Shaping a minibinder for a DUF6930 protein

The target is a DUF6930 domain-containing protein from the Parcubacteria group, possibly just one domain of it.

Target sequence: MTLLKQDNVCPLSVEVDIAPAFGFGLITDKKGQRPGVPYLLLAAENQTGFVVGQHLAYYEEMYHHLSDIMERILLESPMHLPHQFLIKQEITRRNLQPLARSLNIKIKKTSRLTAIAEARRALSRFTSRTVS

The site consists mostly of loops running from F22 to P38, flanked by Y39, Y58, Y63, Q89 and the chain's tail. The binder has 93 residues and faces it mainly with its strands.

Starting binder: MTKEEKLAIAKEVVKELKKKFPKFKFIGEVVVDDFEHGGKNWLMSAVKLENVESEEEEKEVREYLKKIEKEKKDVVVDLNVGPDGRKYVVIFV

Backbone model:
Amino acid sequence: MTLLKQDNVCPLSVEVDIAPAFGFGLITDKKGQRPGVPYLLLAAENQTGFVVGQHLAYYEEMYHHLSDIMERILLESPMHLPHQFLIKQEITRRNLQPLARSLNIKIKKTSRLTAIAEARRALSRFTSRTVS
Amino acid sequence: MTKEEKLAIAKEVVKELKKKFPKFKFIGEVVVDDFEHGGKNWLMSAVKLENVESEEEEKEVREYLKKIEKEKKDVVVDLNVGPDGRKYVVIFV
């Protein structure tokens, strides 16, 4: 173990946010099931704006499985583990806490998620539809 | 039913909601006309709802949406409240 090399590791902050994804397609489950609003989780590196991962699910499924979803995103990511998650909403903090504790990742609540905002602007340009 | 007919129904629902709740603001409209769910192709229309200031007002909206669903065949209407508290009336036809 080279303790001197730990000072060269750039700490990562990953922004995590969940919002309705009206422009996205279907989360199909069962025939005849009542339709619902899809929600999109975005995880983005704070400084570069790199989208670390994304996940589409219904609201209850998203929050019930949030730590598992985020763990998968981190495992599949080419980036090393973040030093902290940046989040806006208390429900997000609560449901990320099991993973954060397990991996020794801090959770910081903030009013602004800059990388997420930019990623959403890019996605809305792609998914916007004209009303006829 | 055509996409145009579905859109007209969704717009009628919004018009009825504006009449029922003149205090509230109905802002913007996002339409997805190829929303597949449960083996059916739906038109989804989402309209942001502002000036809903209490749980009692939310309950009144939800009760009226149930009335709309009973009166209109093959229409699903929900009040969606996101994690940030933003509210949308979401209409599926």

All structures and binding effects here are computed, not measured. Each mutant is made from, and compared with, the best design so far, called the template.

Q: Binder M44, on strand 4, rests against target F22. What does M44→Q do?

A: Predicted affinity is much lower, and no reliable binding mode emerges. A polar amide is probably a poor partner for the aromatic ring.

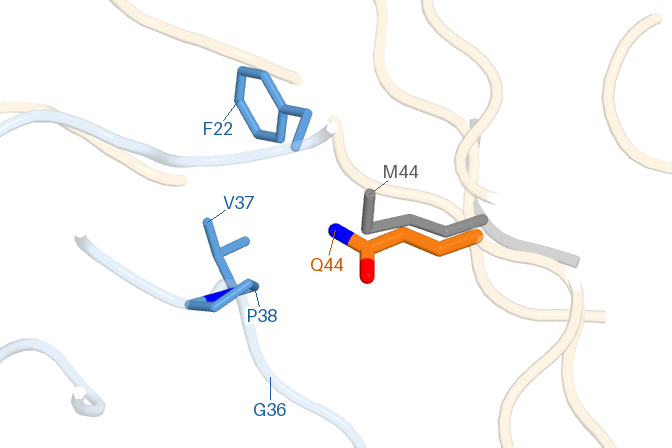
M44→Q overlaid on the template's pose near target F22 and V37, with the old side chain gray, the new one orange and target residues blue. Dashes in these pictures mark polar contacts in a single prediction; some don't hold up in repeat predictions, and the text doesn't count them.

Q: Binder F92, on strand 6, covers target P35 and G36. What about M44→V/F92→I, which also changes the F22 contact?

A: This is a far poorer predicted binder, with an uncertain placement. The shorter, branched side chains may fail to reach their partners, though either could be responsible.

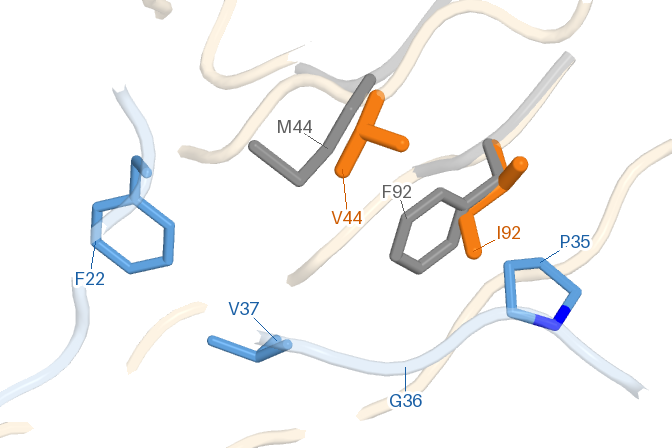
M44→V/F92→I overlaid on the template's pose near target F22, P35 and G36.

Q: Binder K40, on strand 4, has no stable contact with the target. Does K40→R matter?

A: Predicted affinity is essentially unchanged. Arginine keeps the charge and finds no steady partner either.

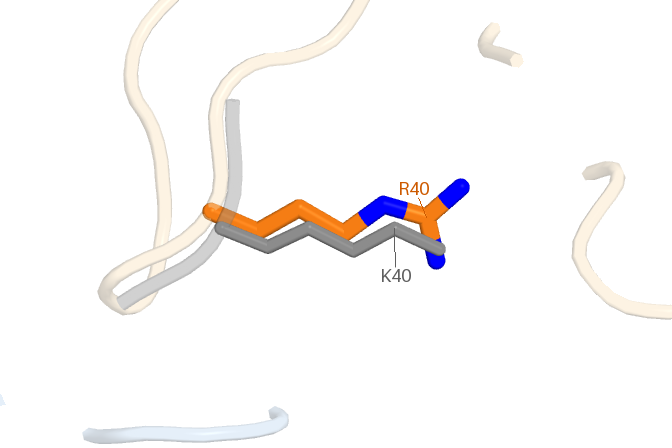
K40→R, with no target residue close enough to draw.

Q: Binder E36, on strand 3, grazes target L26, while loop residue P83 sits against target Y63 and Q89. How does E36→K/P83→K fare?

A: The predicted effect is strongly negative, leaving no dependable pose. Losing proline's compact ring could explain it, but so could the added positive charge near a site rich in lysine and arginine.

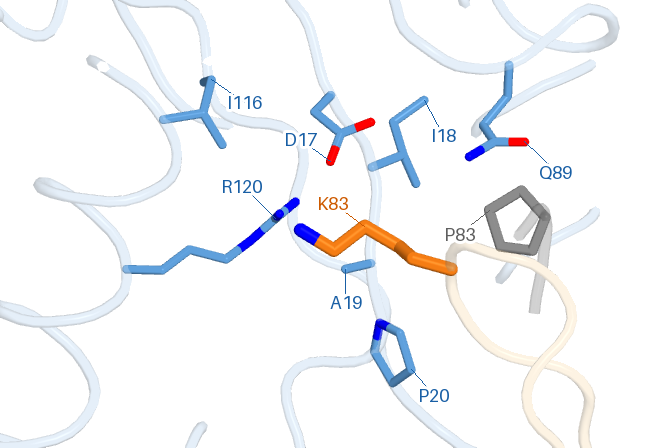
P83→K overlaid on the template's pose near target D17, P20 and Q89.

Q: What happens with F92→L alone, over target P35 and G36?

A: Predicted affinity falls steeply, and the binder's position becomes unclear. Leucine is hydrophobic too, so this proline and glycine patch seems to need a broad, flat ring.

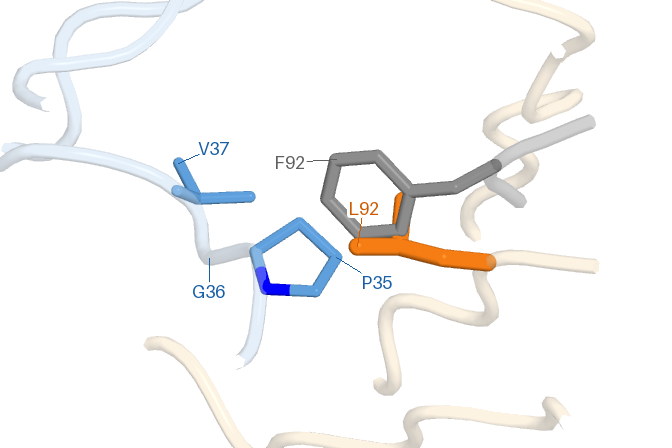
F92→L near target P35, G36 and V37.

Q: Binder L7, on helix 1, touches target V131. What comes of L7→Y/M44→H, which again alters the neighbor of F22?

A: The mutant is a much poorer predicted binder and has no convincing pose. Histidine may be too polar beside F22, but tyrosine's bulk could also contribute.

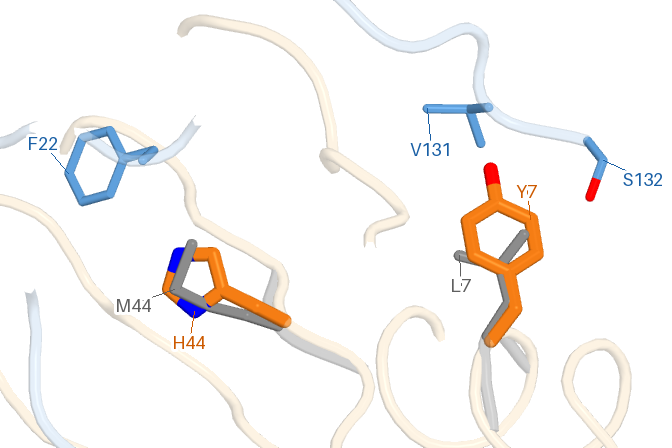
L7→Y/M44→H overlaid on the template's pose near target F22 and V131.

Q: And L7→E by itself, at that V131 contact?

A: The predicted effect is about neutral. Glutamate makes no lasting target contact, suggesting that leucine's contribution is dispensable.

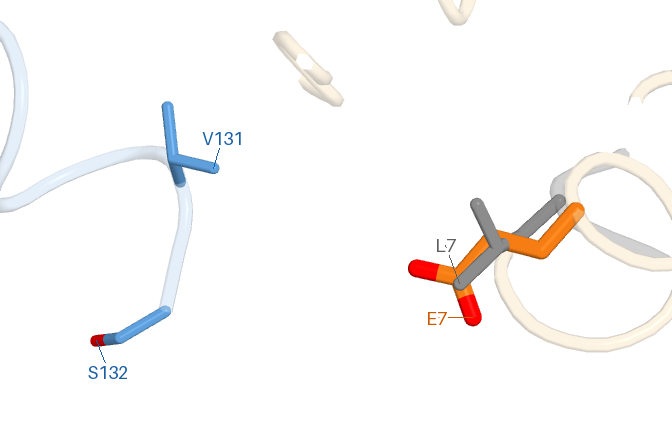
L7→E near target V131 and S132.

Q: Binder G82, on strand 5, only brushes target Y39, and K40 has no regular partner. What does K40→R/G82→A bring?

A: Predicted affinity is higher, and the template takes both substitutions. A82 packs against target P20, and binder P83 gains a contact with Y39. R40 remains unengaged and changed little alone, so alanine's methyl group, filling a small gap, is the likely cause.

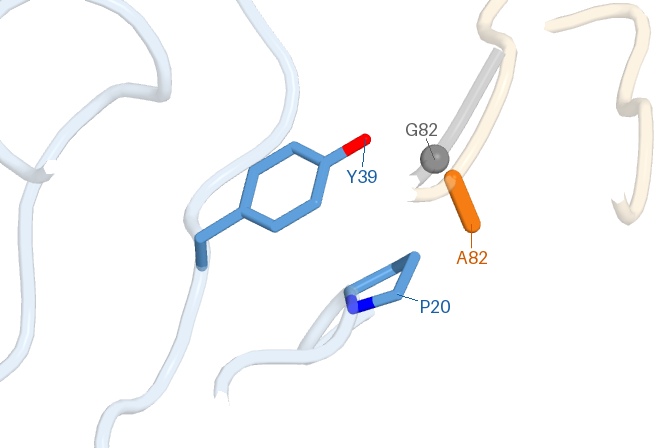
G82→A near target P20 and Y39.

Q: Binder A46, on strand 4, touches target F22, and P83 now meets target Y39, Y59, Y63 and Q89. How about A46→V/P83→Q?

A: The predicted effect is heavily negative, with no well-defined complex. Valine may crowd F22, or glutamine may lose proline's fit among the tyrosines.

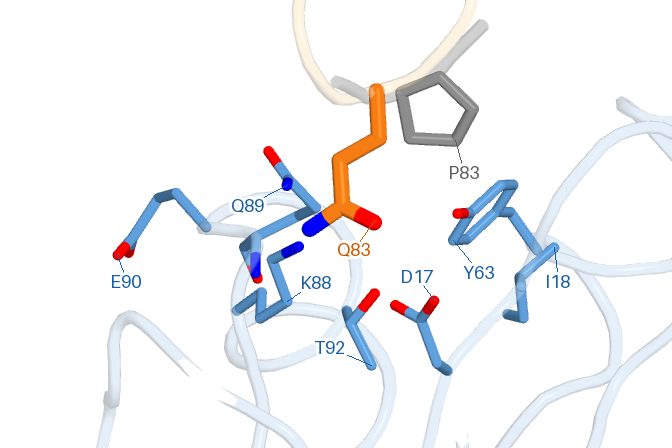
P83→Q overlaid on the template's pose near target Y63 and Q89.

Q: On strand 3, binder F35 lies against target G25 and P38. Binder H37 contacts target L26, R34, P35 and Y58, and hydrogen bonds to Y58 and the backbone of Q33 and R34. What does F35→Y/H37→Y do?

A: It gives a poorer predicted binder. Y35 keeps its packing and adds a bond to the G36 backbone. Y37 retains the R34 bond but loses those to Q33 and Y58, which may outweigh that gain.

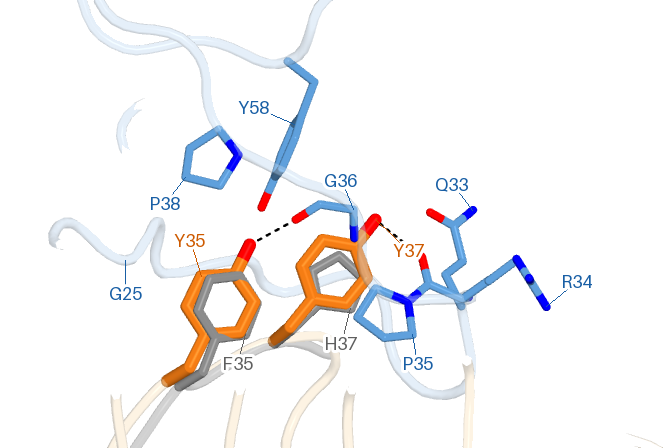
F35→Y/H37→Y near target G25, Q33, R34, G36 and Y58.

Q: What if that same histidine changes alone, as H37→F?

A: Predicted affinity is far lower. F37 packs against target L26, T28, D29 and Q33 through P35, but forms no hydrogen bonds. Binder F35 also trades P38 for L26. Packing apparently cannot replace histidine's polar contacts.

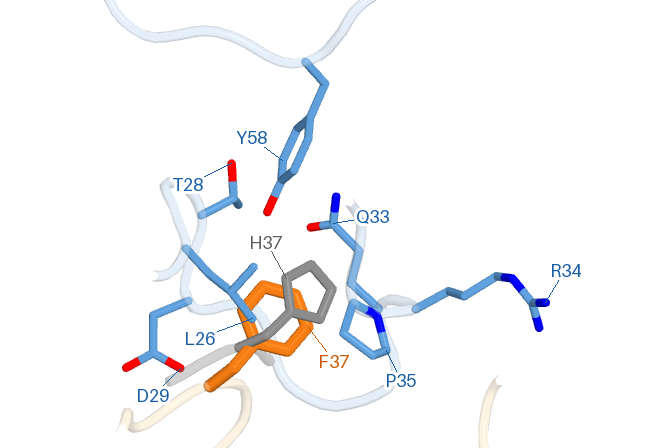
H37→F near target L26, Q33, R34, P35 and Y58.

Q: Tryptophan has a ring nitrogen, as histidine does. How does H37→W behave in that spot?

A: The predicted effect is negative. W37 touches much the same loop without hydrogen bonding, and binder F35 loses G25 and P38. The larger ring probably cannot put its nitrogen in the right place.

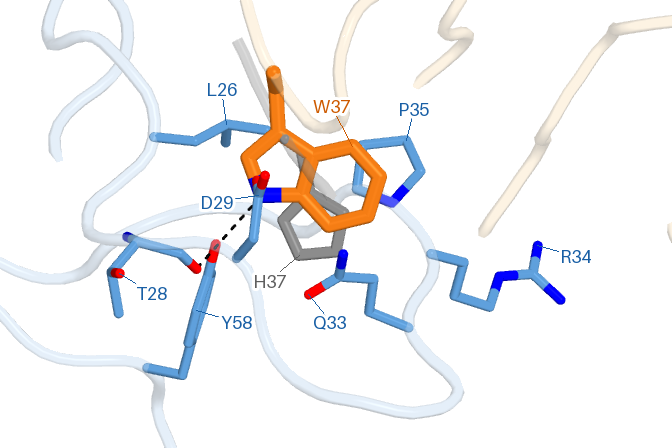
H37→W near target L26, D29, R34 and Y58.

Q: Binder N80, on strand 5, contacts target V37 and Y39 and hydrogen bonds to the latter. What follows from N80→I?

A: Predicted affinity stays about level. I80 packs against P20, F22 and V37 but gives up Y39, while binder P83 loses Y59. The new hydrophobic contacts seem to offset the losses.

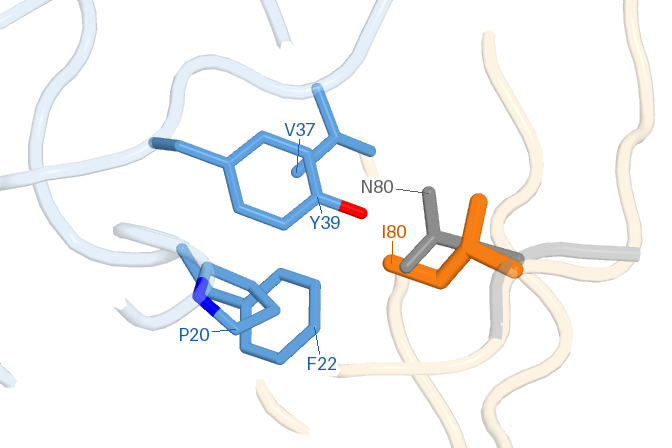
N80→I near target P20, F22, V37 and Y39.

Q: What does M44→F do, setting a ring beside target F22?

A: The mutant is a poorer predicted binder. F44 still meets F22, so the contacts do not explain the drop. A rigid ring may simply fit less well.

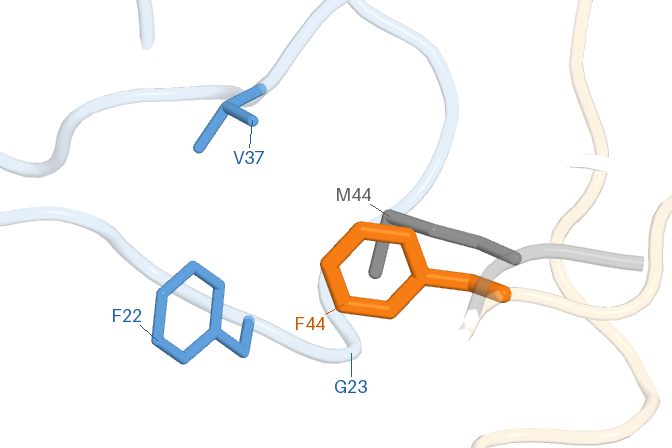
M44→F near target F22, G23 and V37.

Q: Binder V76, on strand 5, sits against target R34 and P35, and A46 against F22. How does A46→F/V76→L turn out?

A: Predicted affinity drops sharply, and no trustworthy pose remains. Both side chains grow, so crowding at either position is plausible.

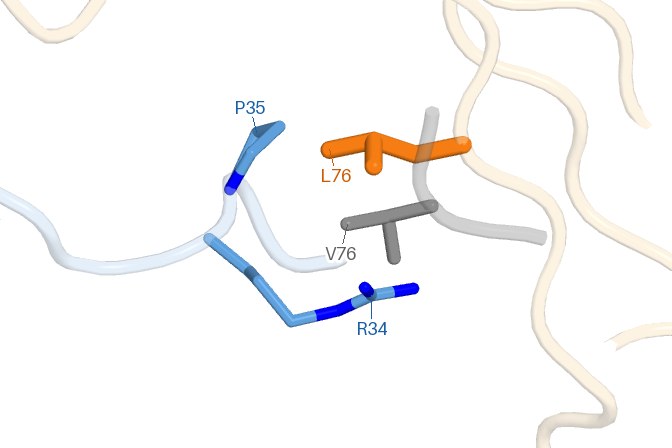
V76→L near target R34 and P35.

Q: What about N80→D, at the contact with target V37 and Y39?

A: The predicted effect is positive, and D80 joins the template. Its contacts match asparagine's, so they leave the gain unexplained. A carboxylate may accept a stronger hydrogen bond from the tyrosine hydroxyl.

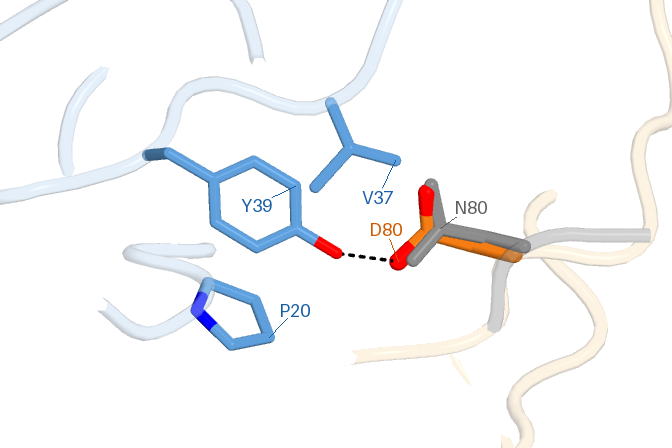
N80→D near target P20, V37 and Y39.

Q: Binder M44 and Y88, the latter on strand 6, both touch target F22. What does M44→L/Y88→F do?

A: This is a better predicted binder, and both substitutions are kept. Each still contacts F22. Elsewhere, binder V30 reaches target V131 and binder D34 forms a salt bridge with target R129, while binder G38 loses a backbone bond to target D29. A snugger, less polar setting for F22 may help, but the two substitutions cannot be credited separately.

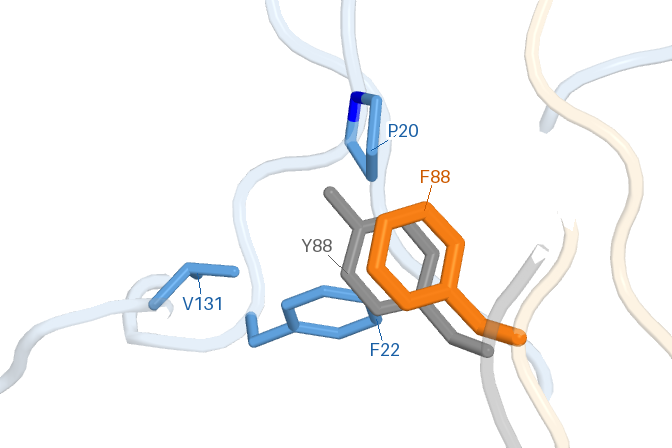
Y88→F near target P20, F22 and V131.

Q: In the binder's loops, D34 pairs with target R129 and D84 skims target Q89. What is the effect of D34→Q/D84→Y?

A: Predicted affinity is much lower. Y84 packs against target K88 and Q89, and binder V77 gains a backbone bond to R34. However, the salt bridge disappears, as do binder V30's contact with V131, F35's with P38 and H37's bond to Y58. Removing two negative charges may be costly, though neither was tested alone.

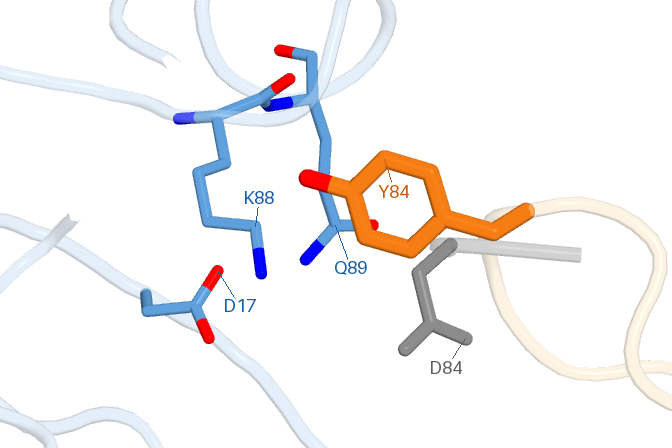
D84→Y near target D17, K88 and Q89.

The best design carries K40→R/M44→L/N80→D/G82→A/Y88→F. It is a far better predicted binder than the starting design, with a confidently modelled interface.

Final binder: MTKEEKLAIAKEVVKELKKKFPKFKFIGEVVVDDFEHGGRNWLLSAVKLENVESEEEEKEVREYLKKIEKEKKDVVVDLDVAPDGRKFVVIFV

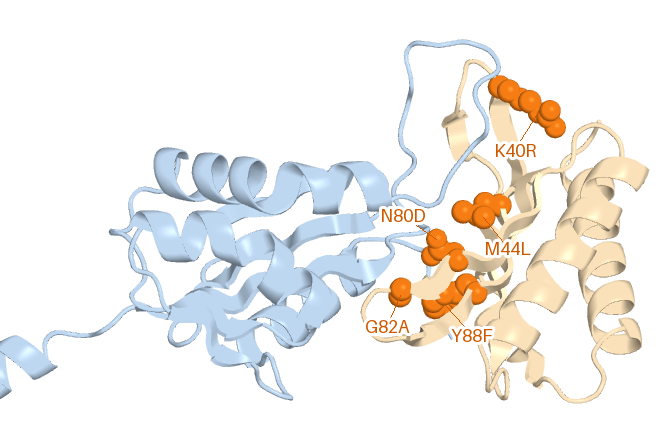
The final complex, with the target pale blue, the binder pale orange and side chains that differ from the start as orange spheres.

The predictions favor a closely fitted hydrophobic cradle for target F22, formed by binder L44, A46 and F88. They also favor phenylalanine at binder position 92, over target P35 and G36, and histidine at 37, hydrogen bonding to the loop backbone and Y58. Aspartate at 80 suits target Y39, and a small alanine at 82 reaches P20.

Binder P83 among the tyrosines and D34 opposite R129 look worth keeping, although they were changed only in pairs. Binder E69 and D78 form salt bridges with target R34 but were never varied. Positions 7 and 40 appear more tolerant. The predictions argue against glutamine or phenylalanine at 44, leucine at 92 and larger rings at 37, and, less conclusively, against extra bulk at 46 or the loss of acidic residues near the site.